User: How can a nanobody grip a site that combines an exposed strand edge, greasy patches and charged helix surfaces? The target is archaeal large ribosomal subunit protein eL30.

Target: MPKAKVRIEDELKILVNTGKVILGAKRTLHMLKLGKLKMVIVAKNCPSPYYEDIIETCEIANVPYIIYSGSGKALGFACKRPHVISALGIIDFGSSRLDTFIERKQEKGAE

Starting nanobody: QVQLQESGGGLVQPGGSLRLSCAASGTDYEPPNLGWYRQAPGKERELVASITYLGNTNYAESVEGRFTISRDNVKNTLYLQMNSLKPEDTAMYYCRDGLFGSWGQGTQVTVSS

The predicted pose of the binder on its target:
Amino acid sequence: MPKAKVRIEDELKILVNTGKVILGAKRTLHMLKLGKLKMVIVAKNCPSPYYEDIIETCEIANVPYIIYSGSGKALGFACKRPHVISALGIIDFGSSRLDTFIERKQEKGAE
Amino acid sequence: QVQLQESGGGLVQPGGSLRLSCAASGTDYEPPNLGWYRQAPGKERELVASITYLGNTNYAESVEGRFTISRDNVKNTLYLQMNSLKPEDTAMYYCRDGLFGSWGQGTQVTVSS
């Protein structure tokens, strides 16, 4: 039976299949500084200085982010890639539910 | 979803101190933003203090200078040191994962003479 835990790995599969993402710590930091990302996921073992720079930039720019407890290897596997992905940036959530964990605005047309 | 457990509440006299704790666990991510809220009877929950992963803090004006929020990212634990307590601080105190809106069960703080 499913547990009450949120599994980011499960949402990542949907995200990469249906959304638009930037993969890799260097590319993520670059797009983050350009203001192009809606959300960032960074692995806890993301190497310096990218780990610190990504987190600091997210906090300064008020961009939502998640610190993934697994390794960049596990994050890469969740994204169906054969290499380490220490961070990724989200441009379009697609059908993933990661957008529902950030406060949504329900405009009137919405209900 | 992060699992949250508050502790450390109790009954104290005005001017006293308490330290609240909140243990966060249960997910494949660590919450980047954590906060303490409180709710007095008949009132809505209000922000008391928040802290980011990097340690940037924000306090309600009513508690600034008296309360100190801190976190231990190794233990994944959130703290609220409450000094110089006043009767108006009486409330149920909740911790919150600010990114996903998760709430703890709450711990009661009662300040009475």

Advisor: It must cover nonpolar surface while replacing the hydrogen bonds that polar groups make with water. All structures and outcomes here are computed, not measured. Numbering is sequential along each chain rather than by an antibody scheme.

Initially, CDR1 runs along the target strand around Ile67, CDR2 meets the helix bearing Ile55 and Glu59, and CDR3 touches Ile66 and Phe101. Each mutant is built on and compared with the reference, the best design so far.

User: What do G26L and Y29H in CDR1 do with Y53V in CDR2?

Advisor: They are predicted to weaken binding greatly. Binder Gly26 has no steady contact, but Tyr29 rests on target Ile8 and Ile66, and binder Tyr53 on target Ile55 and Ile67. Shrinking both tyrosines may cost nonpolar contact, though the mutant cannot be placed reliably.

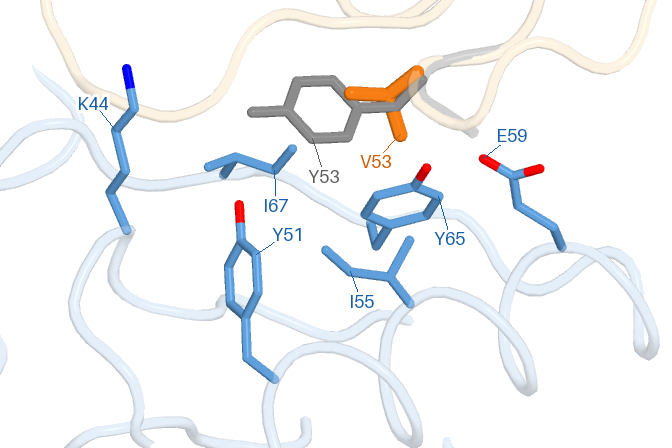
Y53V is overlaid on the reference pose near target Tyr51, Ile55 and Ile67, with the old side chain gray, the new one orange and target residues blue. Dashes in these pictures mark polar contacts in a single prediction; the text goes by what most predictions agree on, which may be fewer bonds.

User: And N33Y in CDR1?

Advisor: The predicted effect is strongly negative. Binder Asn33 has no consistent partner and the mutant's position is uncertain, so contacts do not explain this.

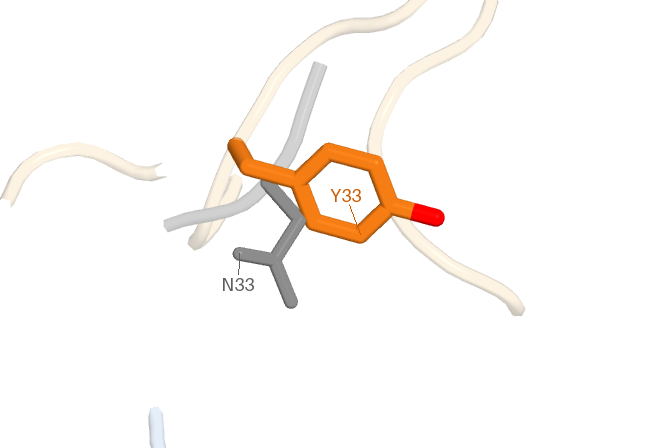
N33Y is laid onto the reference pose, with no target residue close enough to draw.

User: What about E30I and P32S in CDR1?

Advisor: The pair is predicted to stabilize the complex and becomes the reference. Binder Ile30 gives up glutamate's salt bridge to target Lys44, but keeps the backbone hydrogen bond to Ile67 and now also packs against that residue. Binder Ser32 adds a hydrogen bond to the backbone of target Tyr65. The pose shifts, costing binder Asp28 some contacts. A closer fit along the strand may compensate, though neither mutation is isolated.

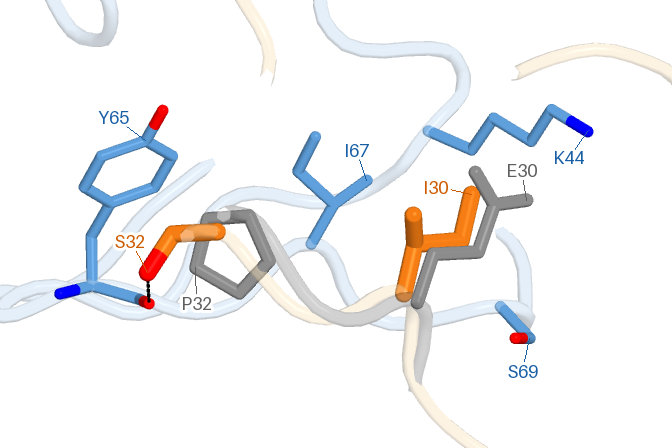
E30I and P32S appear with target Lys44, Tyr65 and Ile67.

User: How do I30R, L54Y and F100V, one in each CDR, fare?

Advisor: This mutant is far less likely to bind, by the model, and has no dependable pose. All three original side chains touch nonpolar target residues: Ile30 meets Ile67, Leu54 meets Ile55, and Phe100 meets Phe101. Changing their charge or size may spoil that fit.

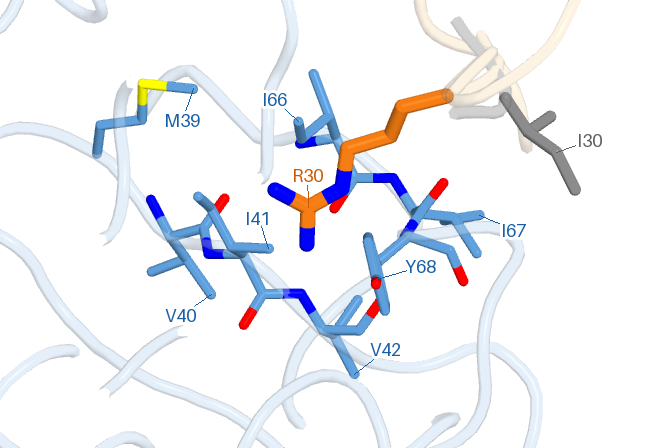
I30R is overlaid on the reference pose near target Ile66, Ile67 and Tyr68.

User: What does T52H do in CDR2?

Advisor: It is predicted to destabilize the complex severely. Binder Thr52 hydrogen-bonds to target Glu59, whereas histidine only touches it. Binder Asn56 and the Tyr53 backbone also lose their bonds to Glu59. The larger ring probably disrupts a cluster of donors around the carboxylate, outweighing contacts gained elsewhere.

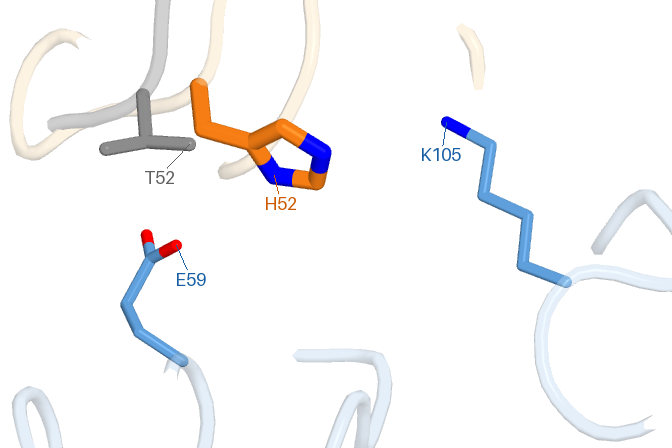
T52H is shown with target Glu59 and Lys105.

User: And Y53K next door?

Advisor: Predicted binding is much weaker, with no trustworthy placement. Binder Tyr53 hydrogen-bonds to target Tyr51 and covers Ile55 and Ile67, a patch that probably suits a ring better than a flexible, charged chain.

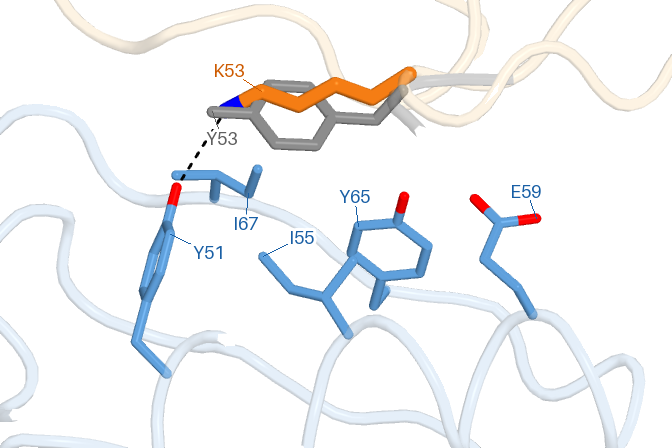
Y53K appears with target Tyr51, Ile55 and Ile67.

User: Suppose T27M and I30W in CDR1 accompany Y53V?

Advisor: The predicted effect is negative. Binder position 27 only grazes target Ser69 either way. Binder Trp30 keeps the backbone bond to target Ile67 but loses isoleucine's packing. In a shifted pose, binder Val53 touches target Tyr65 and Ile67 but gives up Tyr51, Ile55 and Glu59. Losses at either position could be responsible.

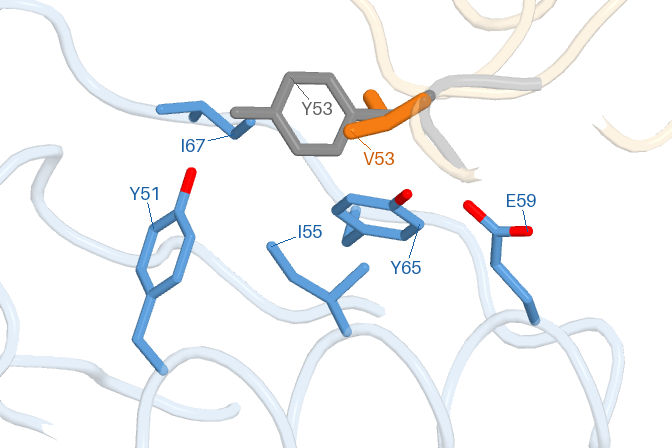
Y53V is shown with target Ile55, Tyr65 and Ile67.

User: What about Y29F, I30L and L54S?

Advisor: Together they are predicted to weaken binding sharply, leaving the pose unresolved. The CDR1 mutations are conservative, while serine removes much of the side chain that binder Leu54 lays across target Ile55, Glu56 and Glu59. That is a plausible cause, but it is not isolated.

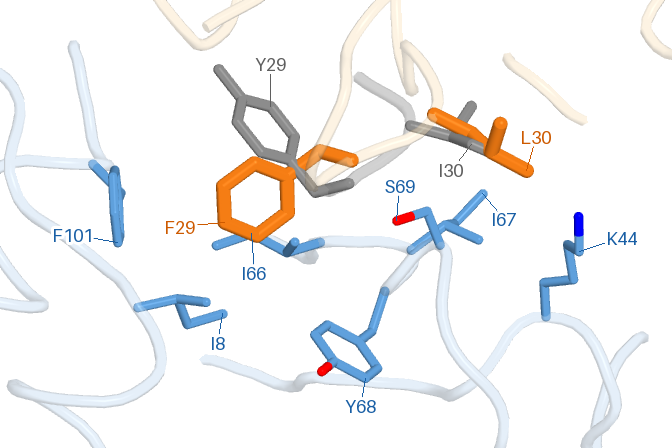
Y29F and I30L appear with target Ile8, Ile66 and Ile67.

User: How does L99I in CDR3 fare?

Advisor: It is predicted to strengthen binding and is carried forward. Binder Leu99 only brushes the target, whereas Ile99 settles against target Pro64 and Ile66, and binder Phe100 gains contact with target Leu98. Branching nearer the backbone may seat this loop more snugly.

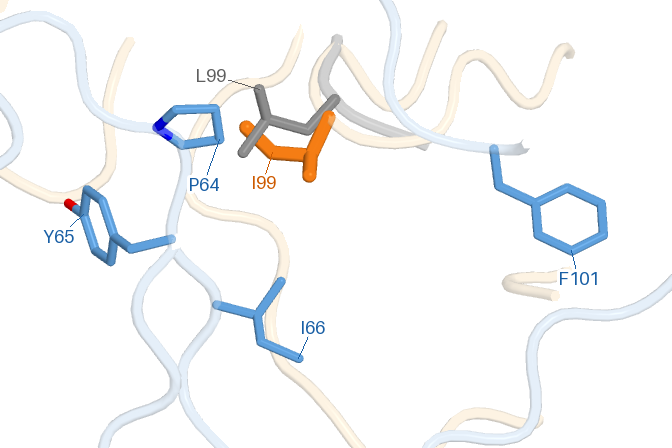
L99I is shown with target Pro64, Ile66 and Phe101.

User: And I30K?

Advisor: The model makes this mutant much less likely to bind. Binder Lys30 retains the backbone bond to target Ile67 but loses the packing there, and binder Tyr53 loses its bond to target Tyr51. Backbone pairing alone appears insufficient at this position.

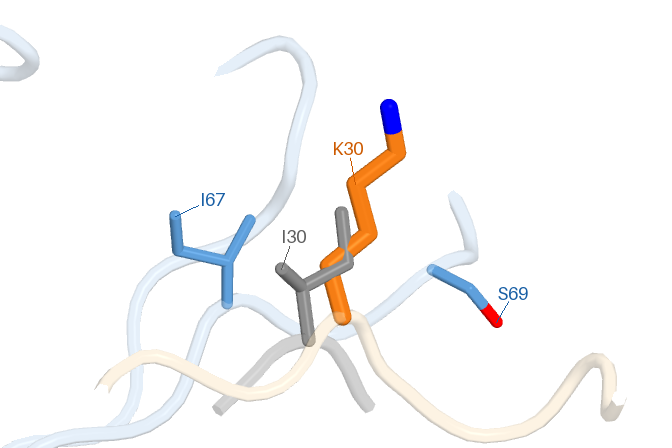
I30K appears with target Ile67 and Ser69.

User: What happens with N33Y, Y53F and, in CDR3, G98D?

Advisor: The predicted effect is positive, making this the reference. Binder position 33 trades contact with target Glu111 for packing against Tyr65. Binder Phe53 still covers target Ile55 and Ile67, without the hydrogen bonds to Tyr51 and Glu59. Binder Asp98 meets target Lys105, where opposite charges may help; glycine only skimmed Glu111.

No single mutation earns the credit. N33Y alone is strongly unfavorable in the starting design, so its effect may depend on its surroundings.

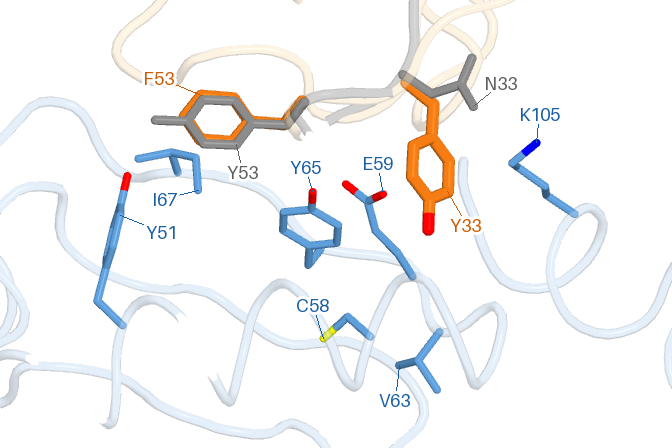
Y53F and N33Y are shown with target Tyr51, Tyr65 and Ile67.

User: What does Y33W do?

Advisor: Predicted binding is essentially unchanged, and the reference keeps Tyr33. Tryptophan leaves target Tyr65 for Asn62, Val63 and Pro64, apparently an even exchange.

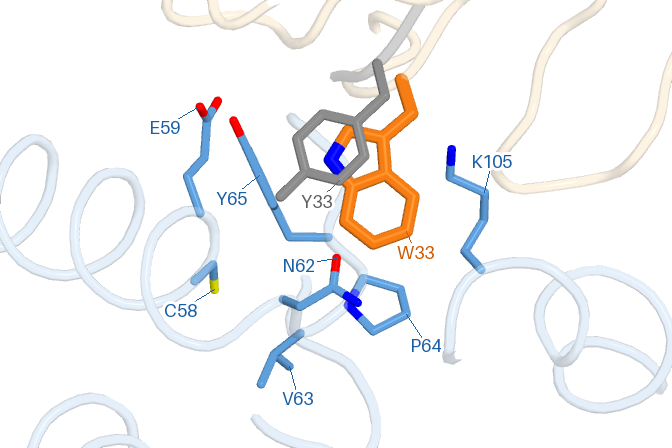
Y33W appears with target Asn62, Val63, Pro64 and Tyr65.

User: And I30L, S32P and L54S?

Advisor: They are predicted to destabilize the complex greatly, and no clear pose emerges. Proline cannot donate binder Ser32's hydrogen bond to target Tyr65. I30L and L54S also occur together in an earlier unfavorable mutant, so disturbed packing on the target's strand or helix may contribute.

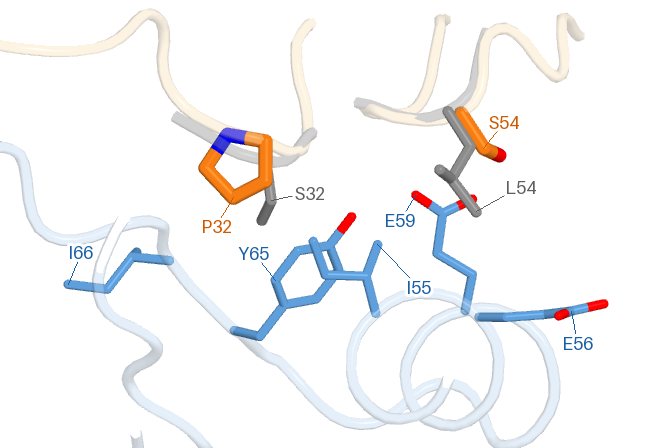
L54S and S32P are overlaid on the reference pose near target Ile55, Glu59 and Tyr65.

User: How about Y29L, I30P and I99W?

Advisor: Binding is predicted to be far weaker. The mutant's geometry is uncertain, but proline lacks the backbone NH that binder position 30 may need for pairing with target Ile67. Leucine also removes the ring lying against target Ile8 and Ile66, and tryptophan could crowd Pro64.

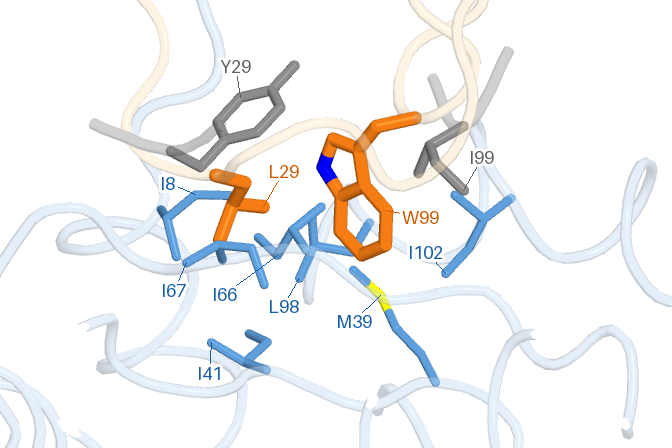
I99W and Y29L are laid onto the reference pose near target Ile8, Ile66 and Ile102.

User: What about N56W in CDR2 with I99L?

Advisor: The predicted effect is about neutral, so the reference stays. Binder Trp56 loses asparagine's hydrogen bond to target Glu59, while the binder's Phe53 backbone gains one. Binder Leu99 still touches target Pro64 and adds a backbone bond to Glu103, which also forms a salt bridge with binder Arg96. Gains and losses may cancel.

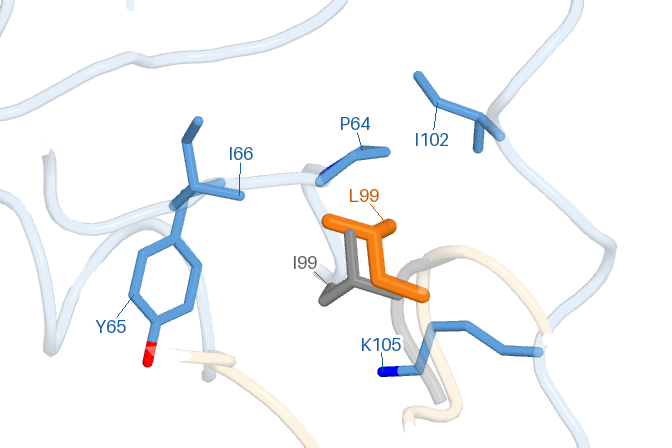
I99L is shown with target Pro64, Ile66 and Ile102.

User: And F100T in CDR3?

Advisor: This mutation is predicted to weaken binding. Binder Phe100 nestles among target Ile8, Met39, Ile66, Leu98, Phe101 and Ile102, while threonine reaches only Phe101. New polar contacts to target Glu103 apparently cannot make up for vacating that hydrophobic pocket.

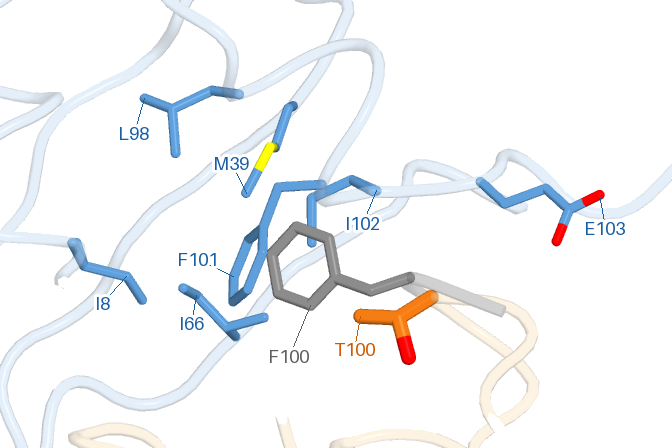
F100T appears with target Ile8, Met39, Ile66, Leu98, Phe101 and Ile102.

User: What does S32K do?

Advisor: It makes binding much less likely, by the model, with no reliable arrangement of the partners. Binder Ser32 hydrogen-bonds to the backbone of target Tyr65, and lysine is probably too long for that close approach.

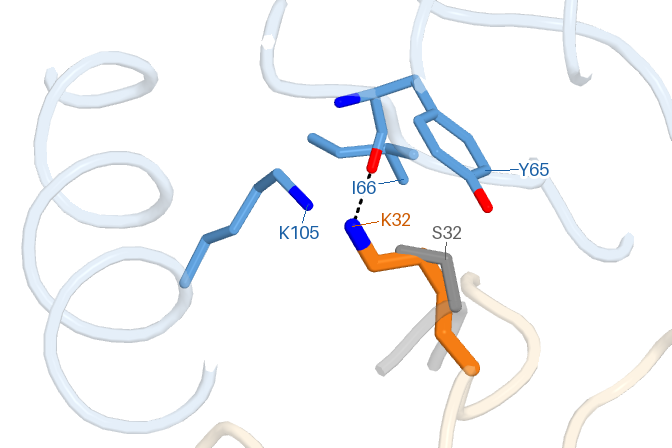
S32K is shown with target Tyr65, Ile66 and Lys105.

User: And Y29R with Y33F?

Advisor: The predicted effect is strongly negative, and the pose is in doubt. Arginine would bring charge to where binder Tyr29 meets target Ile8 and Ile66. That seems more disruptive than removing a hydroxyl near target Tyr65, although the two effects cannot be separated.

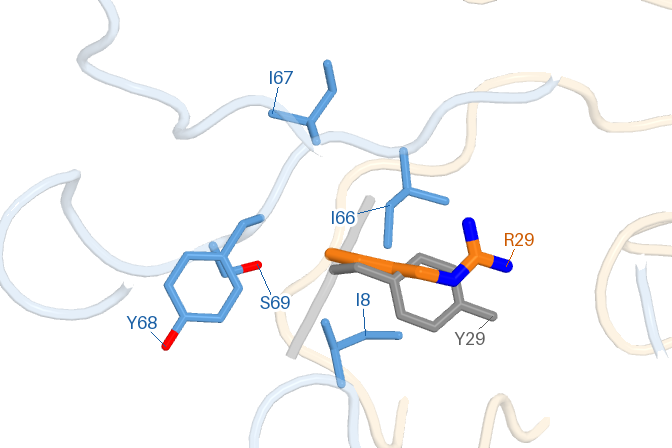
Y29R is overlaid on the reference pose near target Ile8, Ile66 and Ser69.

User: Which design is best overall, and what does this target want?

Advisor: The best carries E30I, P32S, N33Y, Y53F, G98D and L99I. It is predicted to bind far better than the start, with moderate confidence in the modelled interface.

Its sequence: QVQLQESGGGLVQPGGSLRLSCAASGTDYIPSYLGWYRQAPGKERELVASITFLGNTNYAESVEGRFTISRDNVKNTLYLQMNSLKPEDTAMYYCRDDIFGSWGQGTQVTVSS

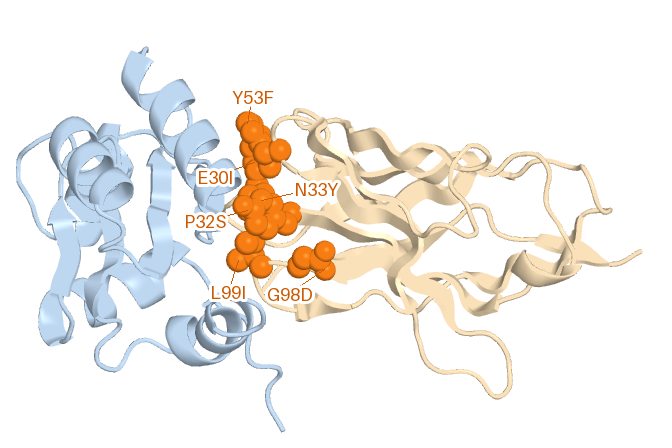
The final complex shows the target in pale blue and the binder in pale orange, with side chains that differ from the start as orange spheres.

Along the target strand, the predictions favor backbone pairing supported by nonpolar packing: isoleucine at binder position 30 against target Ile67, and a small donor such as serine at 32 beside target Tyr65. Binder Tyr29 covers target Ile8 and Ile66, though it is never changed alone. Binder position 33 accepts tyrosine or tryptophan in the final background.

At the target's Ile55 and Glu59, they favor a compact donor at binder position 52, an aromatic ring at 53 and probably leucine at 54. In CDR3, they favor phenylalanine at 100 to fill the hydrophobic pocket and isoleucine at 99, although leucine does about as well alongside N56W.

They disfavor lysine at binder positions 30, 32 and 53, histidine at 52, and a small polar side chain at 100.